# Editing a helical minibinder against an antibiotic biosynthesis monooxygenase

## The starting design

The starting design is a three-helix minibinder of 73 residues, set against an antibiotic biosynthesis monooxygenase from Hyphomicrobiales.

Target sequence: MRKSTLRCRSGHGYGRCRETERAITEHSVRRSEVSQVTNIAFIRARSGRSEELGRRLLDLVVPSRQEPGCINYDVHRSDIDADLWCVYENWRSADDLAAHFDLPHMRAFVADVPELVDGDLDLRRFLMMSEPAPWRL

Starting binder sequence: SAVAFVVRFAFRLFRQQFGEDPSDRKLRRARRRFKREMRRVERRARRHGHHHRHHRRRAIEELFRIFRLFIFD

Backbone model:
């Protein structure tokens, strides 16, 4: 089990995961409950609503990154199609991703989707098959 | 409508969490119960006229309450 740098704030800088770098056998402790998941949301703005949709998506970044299960939460806008947005997310588990959708910031956003989005949210779930890239710079 | 969107979204989340294995009897029962609850909320929202902001908000909250029961149970 690899330890990754957390993008989400946990509210404290110590008391990290009980699995330390020196715990060579930490794999055997948590093998059955944790399967990291990737969620990619493709979101098309209604005509004339792309700037507001973007602002609302950006408003989700800090609260989402503060969730304990969030590894990263990154909002993107297509550089070719100004109405197309993408959110790239990784979560410690499928249960953490499900909990994310039940939190107040997500419920508020979902309630407004019909006013902002053309069609539905296109959510696609993946497993990361490579190791995450090491941070550079 | 907003309620209809939320119902479709809730079914997407259910499928994402539990998959769609047709041979899993426990999953099929859970999905049928989930569908009944979603239809019940939709009917209530329709009776109150979806345009009233208070009733729309309550319907959405009920849909998420039902979703929580199935996802986190």
């Amino acid at each position: 089990m690899r330890k990754s740098t957390l993008r989400c704030r946990s509210g404290h800088g110590y008391g990290r995961c009980r699995e330390t770098e020196r715990a060579i056998t930490e794999h055997s402790v948590r093998r059955s409950e944790v399967s990291q998941v990737t969620n990619i949301a493709f979101i098309r703005a209604r005509s004339g609503r792309s700037e507001e949709l973007g602002r609302r998506l950006l408003d989700l970044v800090v609260p989402s990154r503060q969730e304990p299960g969030c590894i990263n939460y990154d909002v993107h806008r297509s550089d070719i199609d100004a109405d197309l947005w993408c959110v790239y997310e990784n979560w410690r588990s499928a249960d953490d991703l499900a909990a994310h959708f039940d939190l107040p910031h997500m419920r508020a956003f979902v309630a407004d989707v019909p006013e902002l989005v053309d069609g539905d949210l296109d959510l696609r779930r993946f497993l990361m098959m490579s190791e995450p890239a090491p941070w550079r710079l | 409508s907003a309620v209809a969107f939320v119902v479709r979204f809730a079914f997407r989340l259910f499928r994402q969490q539990f998959g769609e294995d047709p041979s899993d009897r426990k999953l099929r029962r859970a999905r049928r119960r989930f569908k009944r609850e979603m239809r019940r909320v939709e009917r209530r929202a329709r009776r109150h006229g979806h345009h009233h902001r208070h009733h729309r908000r309550r319907a959405i909250e009920e849909l998420f309450r039902i979703f929580r029961l199935f996802i986190f149970d």

Nothing here is assayed: all structures and all effects on binding are model predictions.

On the binder's first helix, F5, F9 and L13 cover a nonpolar patch that includes target F101, V110, V113, P114 and L121. Binder R8 forms a salt bridge with target D120, while Q16 hydrogen-bonds to target N39 and R125, and Q17 to target D95. On the third helix, I60, F64 and R68 meet target A111, R107 and D102 respectively, and F72 in the tail rests on target A99.

Each variant is built on, and compared with, the working design, the most favorable one up to that point. All edits are to the binder.

## L13Y + F72M

In the model, L13Y + F72M appears to compromise binding severely. No reliable placement emerges, so the new contacts are unknown. Tyrosine may be too bulky where leucine meets target F101, or flexible methionine may replace the ring on target A99 poorly. Both edits are dropped.

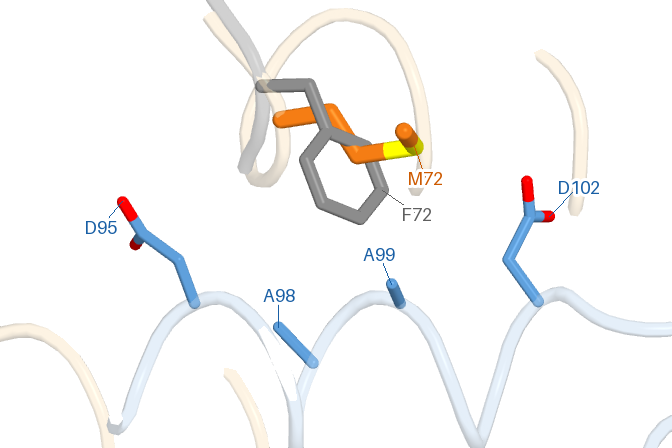
F72M laid onto the earlier pose near target D95, A98, A99 and D102, with the old side chain gray, the new one orange and target residues blue. The close-ups each come from a single predicted structure, whose polar contacts are dashed; the discussion ignores those that don't recur across predictions.

## R12Q + D73Q

R12Q + D73Q probably binds more tightly, by prediction, and becomes the working design. Arginine on the first helix only grazes target D120 and L121, whereas glutamine hydrogen-bonds to the backbone of L121 and lies against L123. A shorter, neutral amide plausibly fits this strand edge, although terminal position 73, which makes no lasting contact, may also contribute.

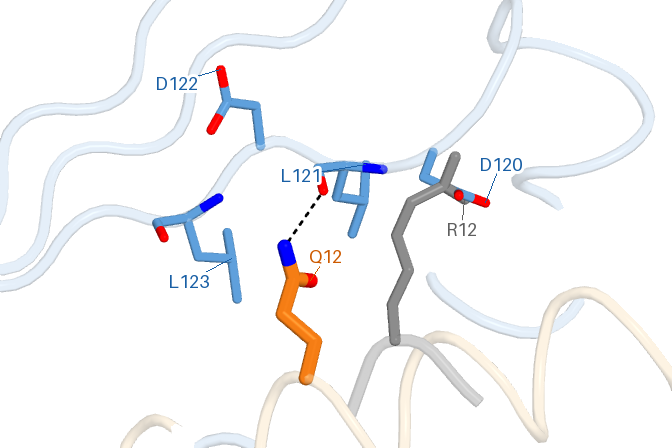
R12Q beside target D120, L121, D122 and L123.

## F9N + D24R

The F9N + D24R change seems to hurt predicted binding badly, leaving no credible pose, and is discarded. F9 sits among target F101, V110, L121 and L123, a hydrophobic pocket that small, polar asparagine is unlikely to fill. Binder D24 is a loop residue off the interface, though reversing its charge could affect the fold.

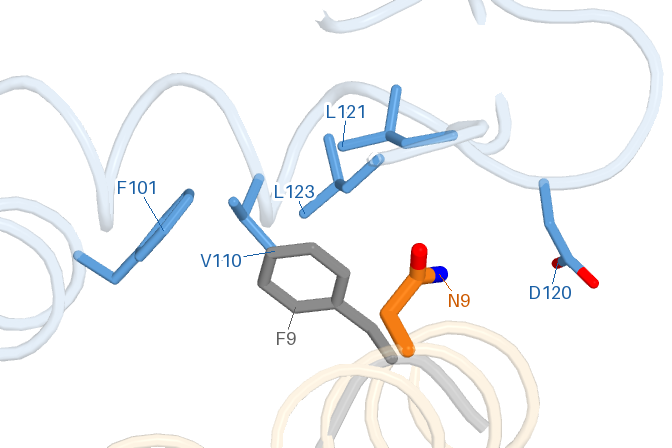
F9N laid onto the earlier pose among target F101, V110, D120, L121 and L123.

## F9Y + K26E

Once F9Y + K26E is introduced, the modelled interaction weakens, so neither edit is kept. Tyrosine retains target V110 and L121 but loses F101 and L123, and position 26 on the second helix stays away from the target. The binder shifts, breaking the hold of its Q17 on target D95 and of its F64 on target R107. The pocket may have no good place for a hydroxyl.

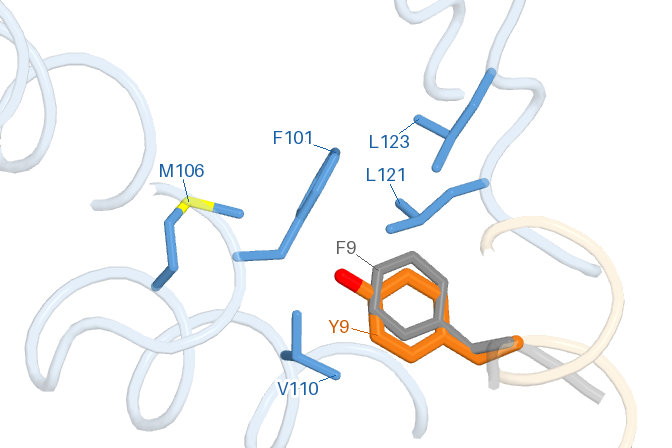
F9Y with target F101, M106, V110, L121 and L123.

## A2E + F5M

The predicted effect of A2E + F5M is to reduce binding, and the working design stands. At the start of the first helix, methionine keeps target V113 and P114 but gives up the phenyl ring's contact with D120 and L121. Binder E2 still touches target P114 but brings its charge near E115. Lost coverage and repulsion are both plausible costs.

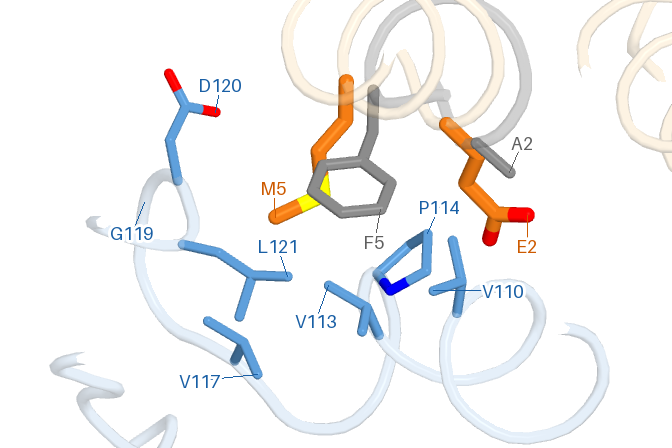
F5M and A2E with target V110, V113, P114, V117, G119, D120 and L121.

## Q17L + F67Y

For Q17L + F67Y, computed binding is up, and both edits are carried forward. The pose shifts as binder position 17 trades a hydrogen bond to target D95 for nonpolar contact with A98. On the third helix, phenylalanine only brushes target A98, while tyrosine hydrogen-bonds to its backbone and leans on D102. The two helices may now grip this target helix from both sides.

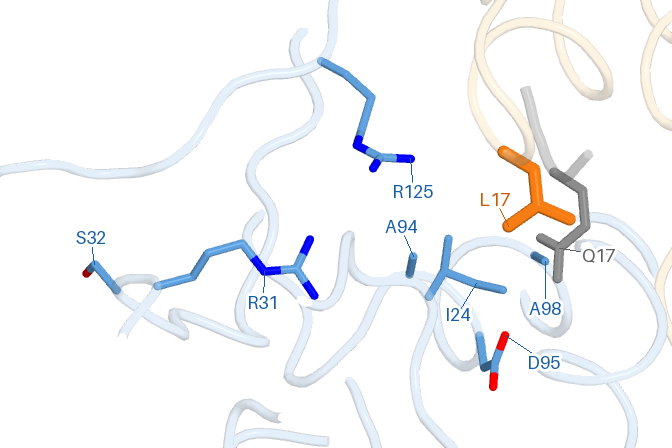
Q17L with target I24, R31, S32, A94, D95, A98 and R125.

## A30Q + I71V

In the model, A30Q + I71V appears to boost binding, and it becomes the working design. Position 30 on the second helix has no persistent contact with the target, and position 71, at the end of the third, skims target A98 both before and after. The contacts do not explain the gain.

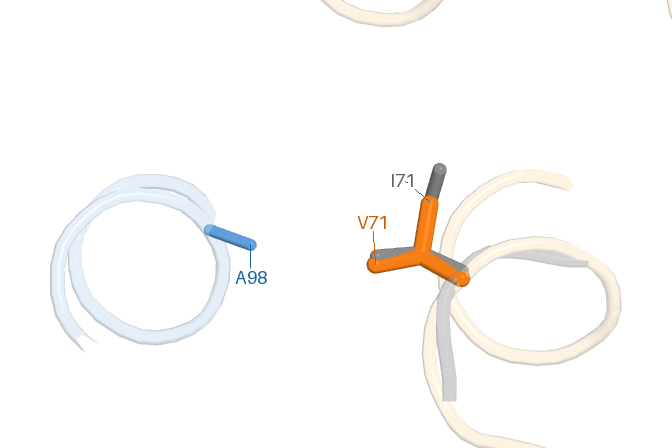
I71V beside target A98.

## L13A + Q16V

L13A + Q16V is predicted to bind more tightly and is adopted. Alanine still reaches target F101. Valine loses glutamine's hydrogen bond to the backbone of target L123, but stays against L123 and R125 and keeps the main-chain bond to R125.

Elsewhere, binder R15 picks up the L123 backbone, F5 reaches target V110 and L17 reaches target L97, while binder A2 and F64 lose target P114 and V110 respectively. Smaller side chains may let the first helix settle closer, though neither edit can be credited alone.

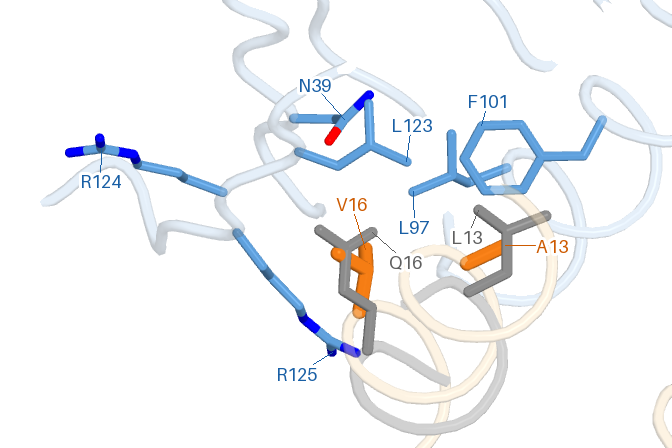
Q16V and L13A with target N39, L97, F101, L123, R124 and R125.

## R8Y + L17D

The R8Y + L17D change seems to do great harm to predicted binding, yielding no trustworthy complex, and is rejected. Tyrosine cannot reproduce the salt bridge from binder R8 to target D120. Aspartate would put a charge where leucine nestles among target L97, A98 and F101. Either could account for the loss.

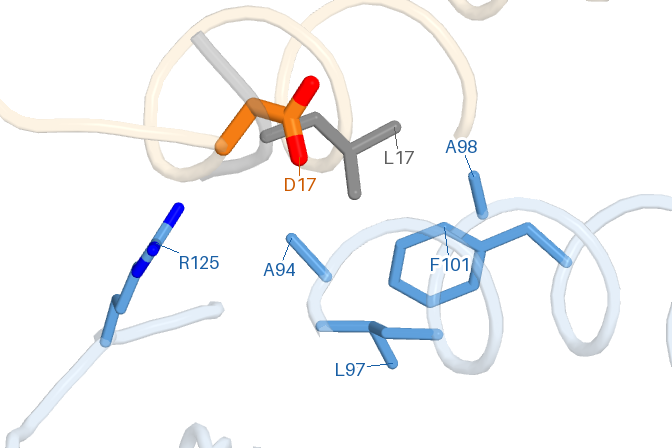
L17D laid onto the earlier pose near target A94, L97, A98, F101 and R125.

## A45Y + F64W

With A45Y + F64W introduced, the modelled interaction persists about as before, and the working design is unchanged. Position 45 on the second helix is off the interface. Tryptophan keeps target R107 and adds F101, but binder Y67 loses F101 and binder I60 loses target A111. The larger ring apparently just redistributes contact.

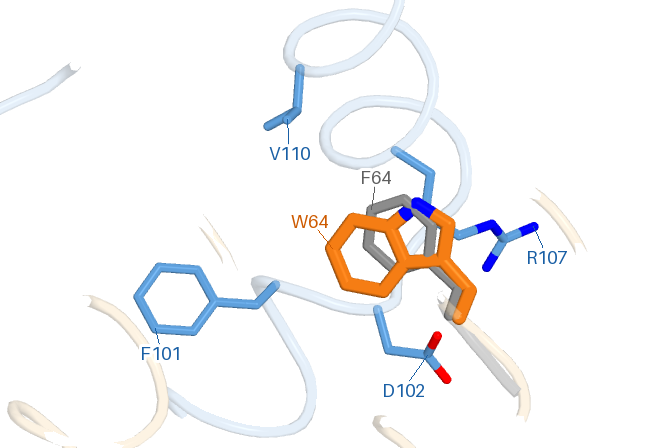
F64W with target F101, D102, R107 and V110.

## V16Q + Y67F

What V16Q + Y67F does to predicted binding is reduce it, so these reversions are dropped. Glutamine adds hydrogen bonds to the backbone of target L123 and R125 and touches R124. Phenylalanine stays on target F101 but loses D102 and the bond to the A98 backbone. The new bonds evidently do not compensate; the missing hydroxyl, the polar replacement for valine, or both may be responsible.

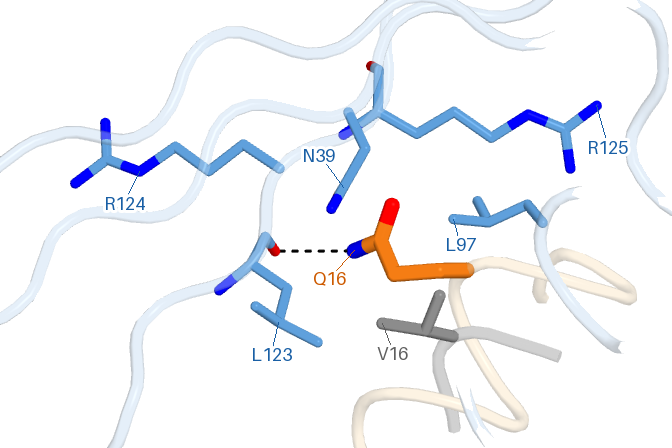
V16Q with target N39, L97, L123, R124 and R125.

## V6M + Q12M

For V6M + Q12M, computed binding is down, and the variant is set aside. Binder M6 extends from target V110 to A111. M12 lies along target L121, D122 and L123 but cannot form glutamine's bonds to the L121 and L123 backbone. Covering these polar groups without pairing them may be costly, or M6 may crowd the target helix.

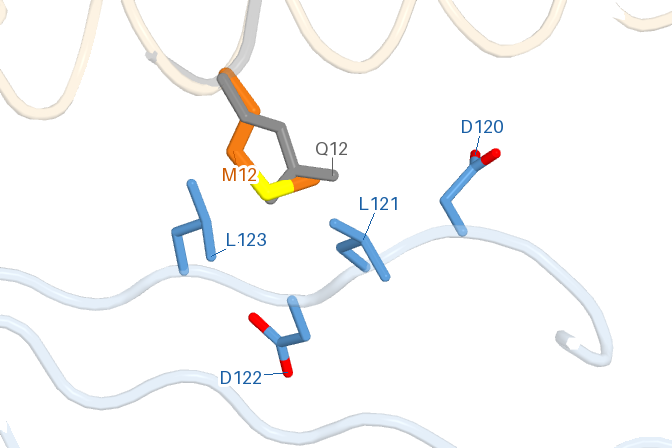
Q12M beside target D120, L121, D122 and L123.

## Q12K + F64W

In the model, Q12K + F64W appears to be neutral, and it is not adopted. Lysine lies against target L121 and L123 without glutamine's hydrogen bonds. Tryptophan again gains target F101 as binder I60 and Y67 each lose a partner. Since it was also in a neutral variant earlier, the bonds from position 12 look dispensable.

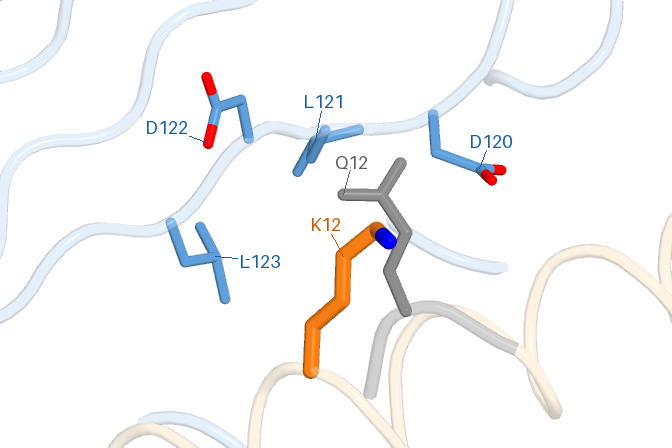
Q12K beside target D120, L121, D122 and L123.

## R8K + R68E

R8K + R68E is probably indistinguishable from the working design in predicted binding, and does not replace it. Lysine preserves the salt bridge to target D120. Binder R68 pairs with target D102 while sitting near positive R107; glutamate pairs with R107 while sitting near negative D102. Either charge meets both attraction and repulsion, which may explain the tie.

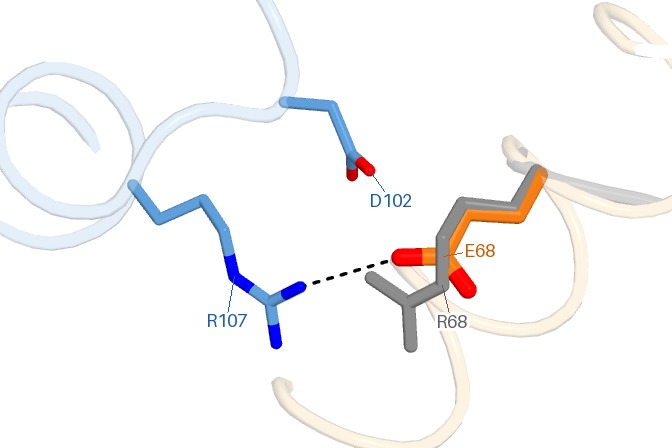
R68E with target D102 and R107.

## F64W + F72Y

The F64W + F72Y change seems to do little to predicted binding and is not kept. Tryptophan spans target F101, D102 and R107, with the same losses at binder I60 and Y67. In the tail, tyrosine only brushes target A98, A99 and D102, whereas phenylalanine rests on both alanines. That contact may be minor, or the loss may be offset.

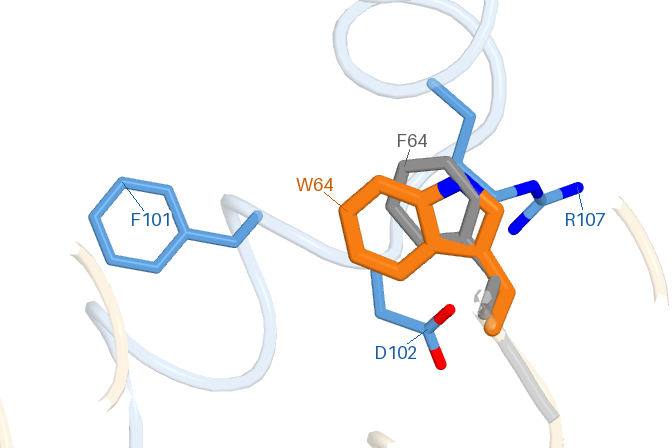
F64W with target F101, D102 and R107.

## F5E + R68G

Once F5E + R68G is introduced, the modelled interaction weakens, and the working design stands. Glutamate keeps target V113 and P114, loses V110, V117 and L121, and approaches negative D120. Glycine abandons the salt bridge to target D102 and may loosen the third helix. Binder V6 and I60 also lose their contacts, and the cost cannot be divided between the edits.

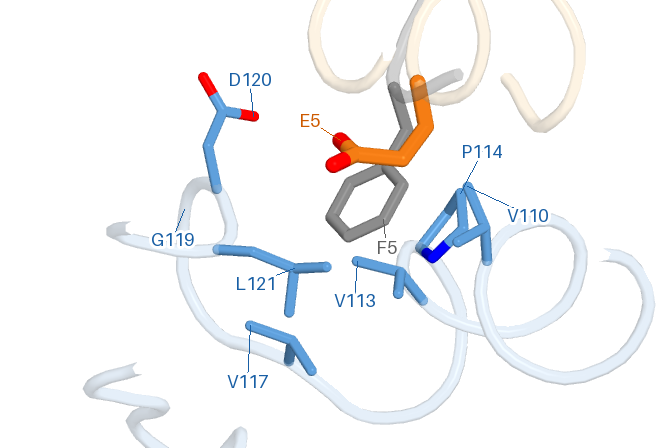
F5E with target V110, V113, P114, V117, G119, D120 and L121.

## Q12G + R15L

What Q12G + R15L does to predicted binding is essentially nothing, so it is not adopted. Glycine scarcely reaches target L123 and leucine leaves the interface, removing both positions' hydrogen bonds to the target strand, while binder V16 gains target R124. These bonds again look optional, which suggests that the earlier gain with R12Q + D73Q had another source, perhaps the removal of arginine.

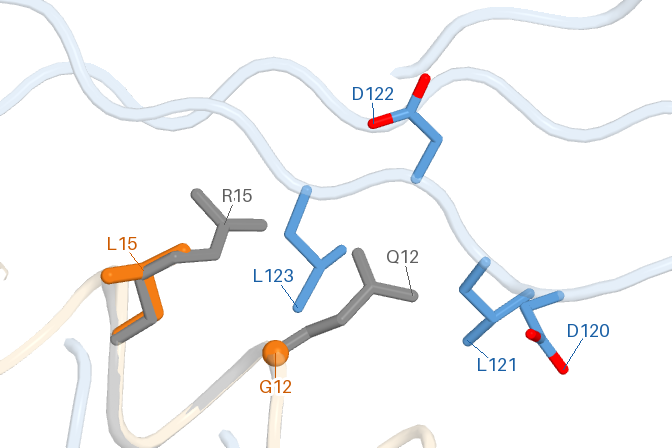
Q12G and R15L beside target D120, L121, D122 and L123.

## The final design

The best design overall is the one reached with L13A + Q16V. It carries R12Q + L13A + Q16V + Q17L + A30Q + F67Y + I71V + D73Q, and is predicted to bind far better than the start, with a confidently modelled interface.

Final binder sequence: SAVAFVVRFAFQAFRVLFGEDPSDRKLRRQRRRFKREMRRVERRARRHGHHHRHHRRRAIEELFRIYRLFVFQ

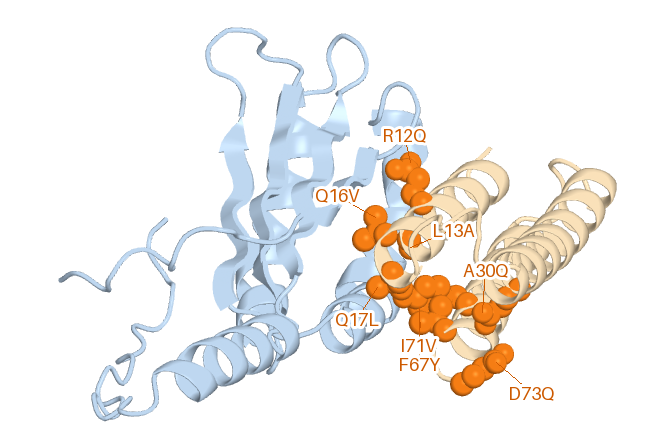
The final complex, with the target pale blue, the binder pale orange and side chains that differ from the start as orange spheres.

## What this target wants from a binder

The predictions favor a nonpolar face on the binder's first helix, although paired edits make each assignment an inference. F9 fills the pocket of target F101, V110, L121 and L123, and F5 covers the neighboring surface around V113 and P114. Compact A13 and V16 suit target F101 and the strand at L123 to R125, while L17 suits L97 and A98. Position 8 appears to want arginine or lysine opposite target D120.

On the third helix, the predictions favor Y67, whose hydroxyl can reach the backbone of target A98. Position 64 accepts phenylalanine or tryptophan, and position 68 either charge. Back on the first helix, position 12 tolerates glutamine, lysine or glycine, and side-chain hydrogen bonds to the target strand seem unnecessary.

The substitutions to avoid are those found in variants predicted to be weaker: polar groups at binder position 9, even a tyrosine hydroxyl; acids at 2, 5 or 17; tyrosine at 8 or 13; methionine at 5, 6, 12 or 72; and glycine at 68.